Side-chain changes in a minibinder against a MarR family transcriptional regulator

Target sequence: MDAEGNEKTMESLLRLDQQICFALYGAAHAFTRAYKPLLDPIGLTYPQYLVMMALWEKETSTVKALGEMLGLDSGTLSPLLKRLEHAGLITRKRGTVDERQVLVALTPKGADLKKEGVKIMAAIGGATGCGLEELAQLRDQVNALKEGLSRP

Starting binder, a 91-residue minibinder: SKRERLLKKALKIVEILLENADDSQAIRIKRLRSDIRIFLNSDVGDGSLKALVDLEFVKSALEKLFENSDNVSDEAKDALKDFKKEFKKFQ

Predicted structure:
Amino acid sequence: MDAEGNEKTMESLLRLDQQICFALYGAAHAFTRAYKPLLDPIGLTYPQYLVMMALWEKETSTVKALGEMLGLDSGTLSPLLKRLEHAGLITRKRGTVDERQVLVALTPKGADLKKEGVKIMAAIGGATGCGLEELAQLRDQVNALKEGLSRP
Amino acid sequence: SKRERLLKKALKIVEILLENADDSQAIRIKRLRSDIRIFLNSDVGDGSLKALVDLEFVKSALEKLFENSDNVSDEAKDALKDFKKEFKKFQ
Repeated sequence: MDAEGNEKTMESLLRLDQQICFALYGAAHAFTRAYKPLLDPIGLTYPQYLVMMALWEKETSTVKALGEMLGLDSGTLSPLLKRLEHAGLITRKRGTVDERQVLVALTPKGADLKKEGVKIMAAIGGATGCGLEELAQLRDQVNALKEGLSRP
Repeated sequence: SKRERLLKKALKIVEILLENADDSQAIRIKRLRSDIRIFLNSDVGDGSLKALVDLEFVKSALEKLFENSDNVSDEAKDALKDFKKEFKKFQ
């Protein structure tokens, strides 16, 4: 390889289309854009939908537990919960045993959205053009990458 | 069952699409075919949430394949229209 070949190889490594971080950044935004037209009719943004998905799994939780599950700090999570409560989808109240804890529970209206939420998830999955096994493998690979970056 | 009938209709659509697919489209179509076959082998009742999820996935995947395909036959278009009509009744 001549010096010109080495220089072109270094320049190609600096391109955006060679960056895994940019690919993941773009995929996250593509999911957000794909979800929006399906979520708008039920009055949810994508972050609100993720909160609802966690609650459909457990029905009740603490704000602390939701933050841990979603990887969100209180500054991000509290406004989302306030908007969901205003929409009548959840309730928040202080714990009776430990008043420092805030309990979050689905209302009947919030619970009733689960069927629509699951249909939206299925529709997005189908729209990827990927098979189910392929999607599961991709999820596991991305989670492993995320885990590696989070280690001290 | 109604679910099985819908999945068999979807399988027929997939086979029609494969007849004229290029290599990249064929890979995507075959992946959907595999998923439909897995769903057909599952012991799932018509009234379950899983039946609805599986059919919604298939419907959306079919719509995506049609959106990305050139010169889709009238046979395939009619079959998709029929599938969608029957799925609406299932819901």

The site ran from target Lys115 to Glu134: a helical stretch rich in alanine and glycine, a short loop at Gly129 to Gly131, then Leu132, Glu133 and Glu134 in the next helix. The binder's third helix lay along the first stretch, while its second helix met target Leu132 and Glu134. All structures and binding effects described here came from computer models, and none was measured. Each variant was compared with the reference, meaning the best design up to that point.

The first variant combined Glu56→Gly and Phe57→Met and was predicted to bind far worse. Binder Glu56 had rested against target Lys119, Ala122 and Ala123, and Phe57 against target Gly125, Gly126 and Leu132. With both replaced, no reliable complex emerged. Removing a side chain and an aromatic ring from neighbouring positions probably stripped the centre of the interface, and the starting design remained the reference.

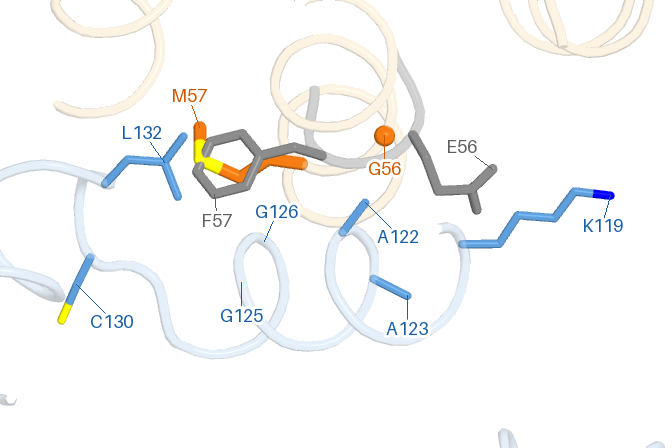
Glu56→Gly and Phe57→Met near target Lys119, Ala122, Gly126 and Leu132, with old side chains gray, new ones orange and target residues blue. Here and below, any dashes link polar atoms that lie close in one sampled model; only those that persist from model to model count as bonds in the text.

With Glu56→Ile and Ala61→Ser, predicted binding improved. Ile56 met the same target residues as the glutamate, Lys119, Ala122 and Ala123, and a hydrocarbon side chain plausibly suited the alanine methyls and the lysine's stem better. Ser61 only grazed target Gly126, and binder Leu52 lost contact with target Lys115. Neither substitution was tested alone, and both were carried forward.

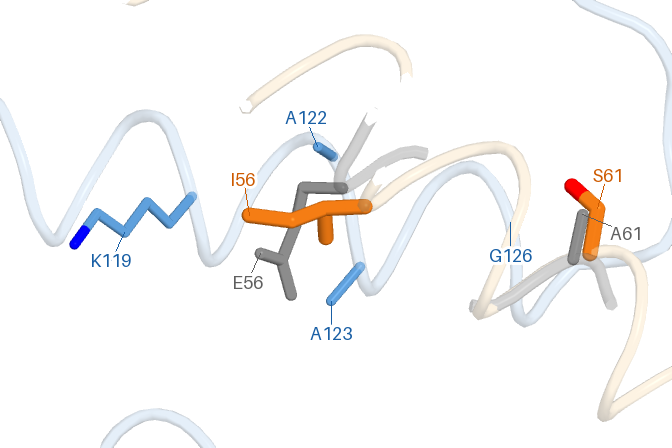
Glu56→Ile and Ala61→Ser beside target Lys119, Ala122, Ala123 and Gly126.

Arg31→Lys with Ser61→Gly made the modelled interaction weaker. Lys31 kept the salt bridge to target Glu134, and Gly61 brushed target Gly126 much as serine had. Binder Val53 shifted from target Val118 to Ala122. These contacts did not explain the loss, though glycine may have made the helix less stable. The pair was dropped.

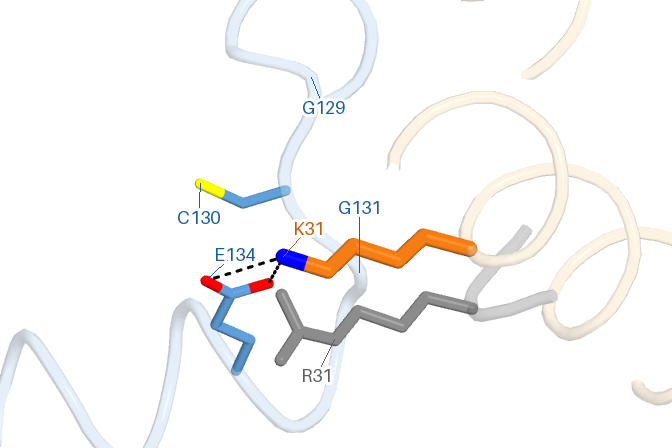
Arg31→Lys beside target Glu134 and the Gly129 to Gly131 loop.

Ile27→Arg and Arg31→Leu left predicted binding about the same. Leu31 gave up the salt bridge and made only glancing contact with target Gly131 and Glu134. Arg27, at a position with no lasting target contact before, took over the bridge to Glu134. The positive charge could apparently come from either helical turn, and the reference stood.

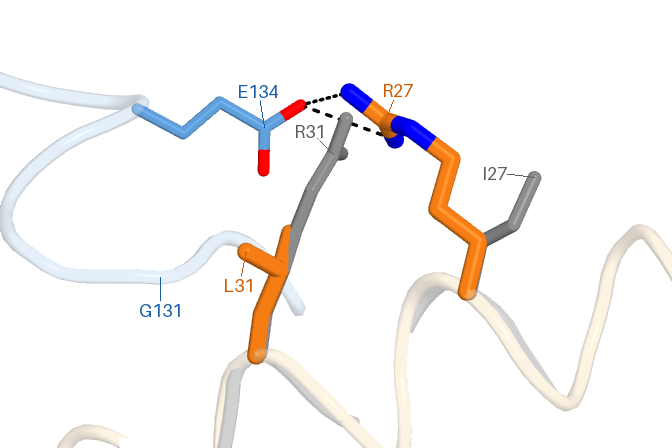
Ile27→Arg and Arg31→Leu near target Gly131 and Glu134.

For Ser34→Lys and Leu65→His, the predicted effect was positive. Neither original residue had touched the target consistently. Lys34 now formed a salt bridge with target Glu133, and His65 lay against target Gly129. Binder Arg28 also reached Gly129 and hydrogen-bonded to the target backbone at Thr128, while Ser61 settled onto target Gly126. The gain probably reflected this wider coverage of the loop and the acidic residues beyond it. This variant became the reference.

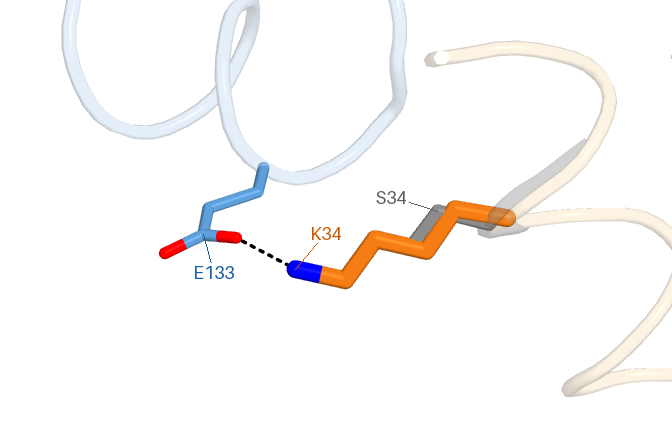
Ser34→Lys beside target Glu133.

Ser61→Tyr with His65→Tyr produced no clear change in predicted binding. Tyr61 extended from target Gly126 to Gly129 and Cys130 and hydrogen-bonded to the Gly129 backbone, whereas Tyr65 lost the histidine's contact with that glycine. One position may simply have taken over the loop from the other. Neither tyrosine was kept.

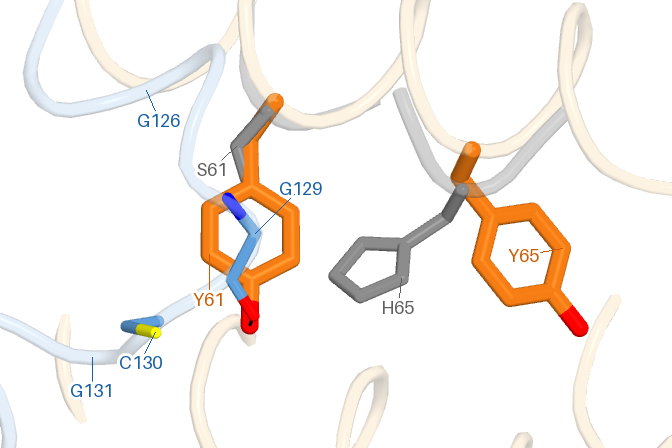
Ser61→Tyr and His65→Tyr near target Gly126, Gly129, Cys130 and Gly131.

Arg28→Tyr and Phe57→Pro sharply reduced predicted binding. Arg28 had hydrogen-bonded to the target backbone at Thr128 and Gly129, and Phe57 had covered target Gly125, Gly126 and Leu132. The variant could not be placed on the target with confidence and was discarded. Proline lacks the backbone hydrogen a helix needs, so it may have distorted the third helix, but the tyrosine could also have contributed.

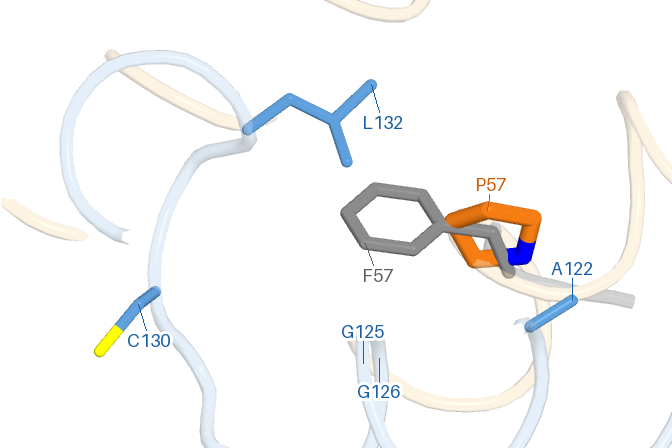
Phe57→Pro near target Gly125, Gly126 and Leu132, with the variant superimposed on the earlier design's pose.

The variant carrying Phe57→Met and Lys64→Thr was predicted to bind worse. Met57 touched target Ala122, Gly126 and Leu132 but not Gly125, which the ring had covered. Thr64 stayed on target Ala127 and hydrogen-bonded to its backbone, but lacked the lysine's reach to target Gly129. Glycines leave a helix backbone exposed, and a flat ring probably covered it better than a flexible chain. Either change could have caused the loss, and neither was retained.

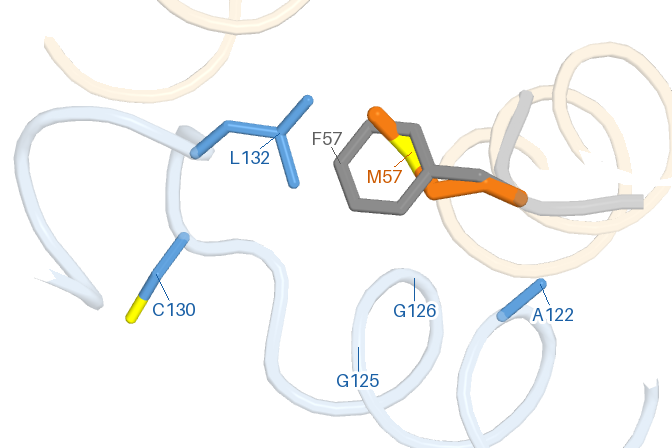
Phe57→Met among target Ala122, Gly125, Gly126, Cys130 and Leu132.

Arg28→Tyr together with Val53→Lys had a strongly negative predicted effect. No dependable pose remained, so the reference was kept. Tyrosine could hardly copy the arginine's hydrogen bonds to backbone carbonyls at target Thr128 and Gly129. Lysine, meanwhile, put a charge where valine had met hydrophobic target Val118, close to the target's own Lys115 and Lys119. Both were plausible causes.

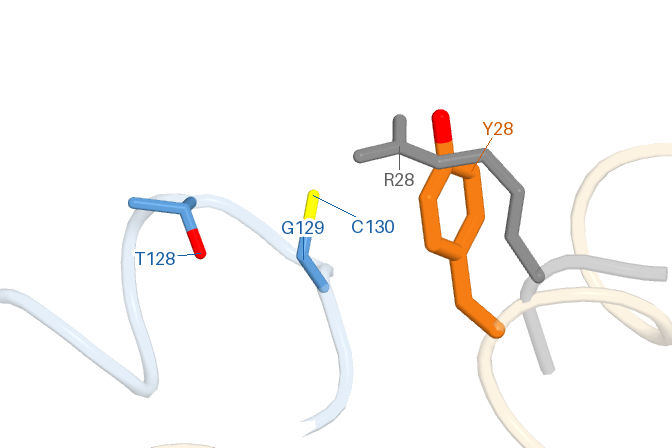
Arg28→Tyr near target Thr128, Gly129 and Cys130.

After Ile56→Met and His65→Ser, the modelled interaction became much weaker. Met56 held on to target Lys119 but left Ala122 and Ala123, and Ser65 no longer reached target Gly129. Binder Arg28 also lost its Thr128 hydrogen bond and its packing against Gly129, and Ser61 slipped off target Gly126. The interface seemed to have loosened at both the helix and the loop, and the variant was set aside.

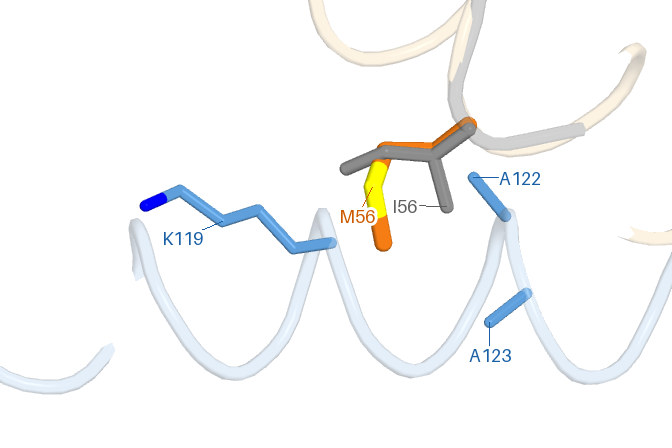
Ile56→Met beside target Lys119, Ala122 and Ala123.

Asp35→Ala plus Ser60→Gly was predicted to bind far worse. Both original side chains had hydrogen-bonded to the target backbone, Asp35 at Leu132 and Ser60 at Ala123 and Ala127. Neither replacement had a side chain able to do so, and no credible complex was found. These polar contacts may have helped hold the two binder helices in register with the target. The reference kept both residues.

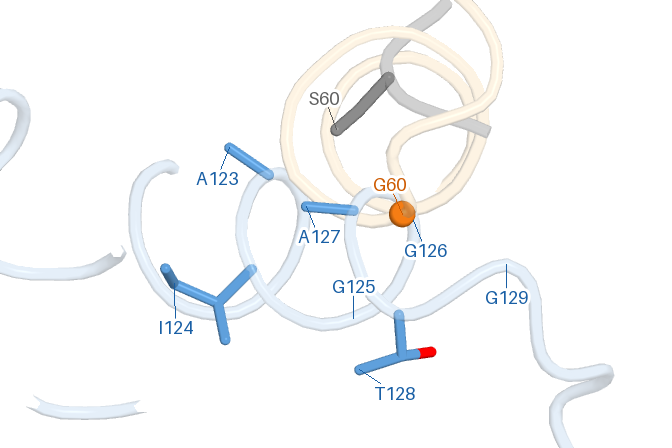
Ser60→Gly near target Ala123, Gly126 and Ala127, with the variant superimposed on the earlier design's pose.

Predicted binding was essentially unchanged by Asn20→Leu and Ser60→Asn. Position 20, in the binder's first helix, made no regular target contact with either side chain. Asn60 still sat against target Ala123 and Gly126 and kept the hydrogen bond to Ala123, though not the one to Ala127. Another small polar residue thus appeared tolerable here, but the reference did not change.

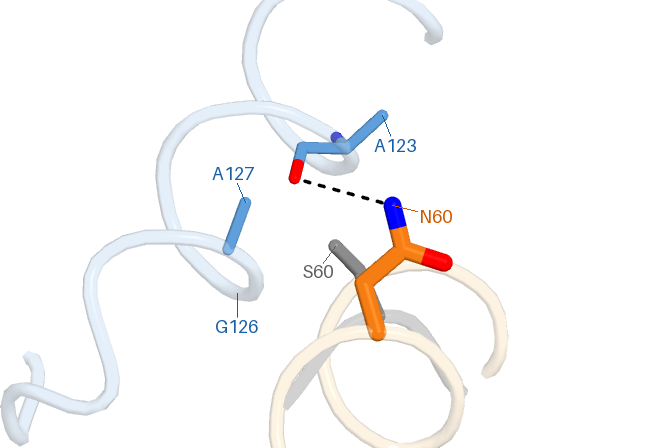
Ser60→Asn beside target Ala123, Gly126 and Ala127.

Phe39→Leu and Phe57→Asn greatly reduced predicted binding. Both rings had packed against target Leu132, with Phe57 also spanning target Gly125 and Gly126. The variant had no well-defined binding pose and was not pursued. A smaller hydrophobic residue and a polar amide probably could not replace the nonpolar cover around that leucine.

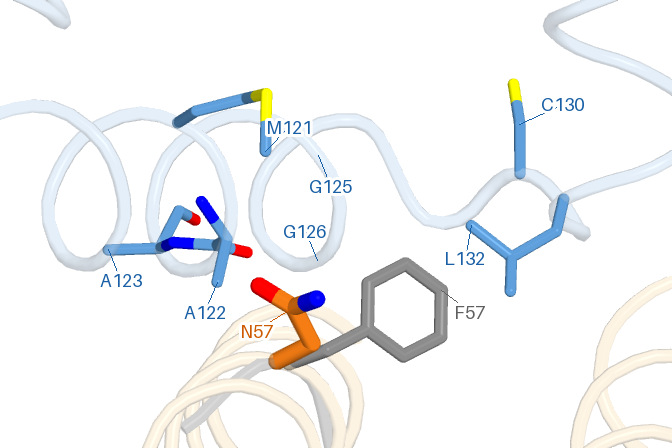
Phe57→Asn near target Gly125, Gly126 and Leu132, with the variant superimposed on the earlier design's pose.

With Leu52→Glu and Val53→Ala, the modelled interaction grew stronger. Glu52 kept the leucine's contact with target Lys119 and added a salt bridge to it. Ala53 only skimmed target Val118 and Ala122, while binder Leu49 gained contact with target Val118 and Lys119. Ser60 lost its hydrogen bond to target Ala127. Charge pairing and a closer fit around the smaller alanine may both have helped, and this became the new reference.

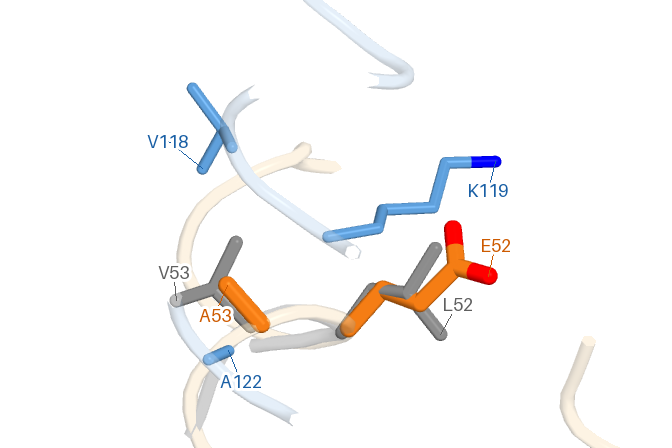
Leu52→Glu and Val53→Ala beside target Val118, Lys119 and Ala122.

Ala53→Gln and Ile56→Tyr had a negative predicted effect. Gln53 packed against target Val118 and Met121, but Tyr56 touched only target Lys119, leaving the two alanines that isoleucine had covered. Binder Leu49 lost its packing against Val118 and Lys119, and Glu52 its packing against Lys119. The bulkier pair may have held the helices apart, and it was not adopted.

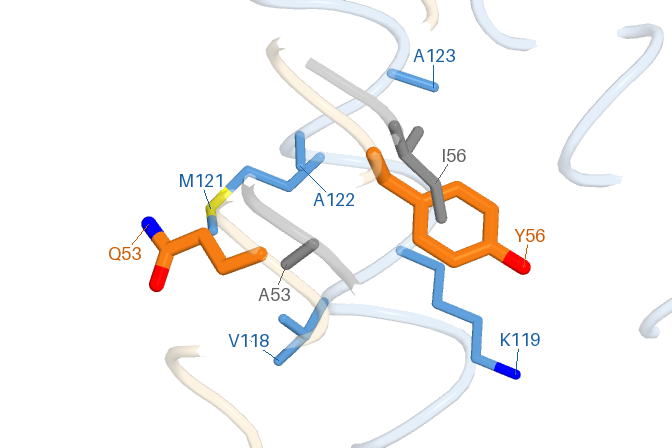
Ala53→Gln and Ile56→Tyr near target Val118, Lys119, Met121, Ala122 and Ala123.

The best design overall carried Ser34→Lys, Leu52→Glu, Val53→Ala, Glu56→Ile, Ala61→Ser and Leu65→His. It was predicted to bind far better than the start, with a confidently modelled interface.

Final binder: SKRERLLKKALKIVEILLENADDSQAIRIKRLRKDIRIFLNSDVGDGSLKAEADLIFVKSSLEKHFENSDNVSDEAKDALKDFKKEFKKFQ

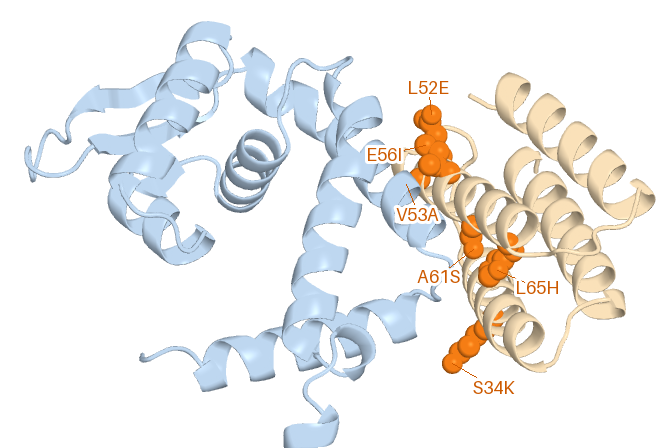
The whole final complex, with the target pale blue, the binder pale orange and side chains that differ from the start as orange spheres.

Because substitutions came in pairs, the lessons for single positions remained inferences. At the centre, the predictions favored a compact, branched hydrophobic residue at binder position 56 over target Ala122 and Ala123, and phenylalanines at 39 and 57 around target Leu132, with Phe57 also covering the helical glycines. Leu49 and a small residue at 53 suited the patch around target Val118. The favored designs bonded to the target backbone through Asp35 and a small polar residue at 60, and covered target Gly126, Ala127 and Gly129 with Ser61, Lys64 and His65.

At the edges, the predictions favored opposite charges: glutamate at binder position 52 for target Lys119, lysine at 34 for target Glu133, and arginine at 31 or 27 for target Glu134. They disfavored variants that replaced Phe57, put glycine or proline into the third helix, placed methionine or tyrosine at 56, put a long polar side chain at 53, or exchanged Arg28 for tyrosine.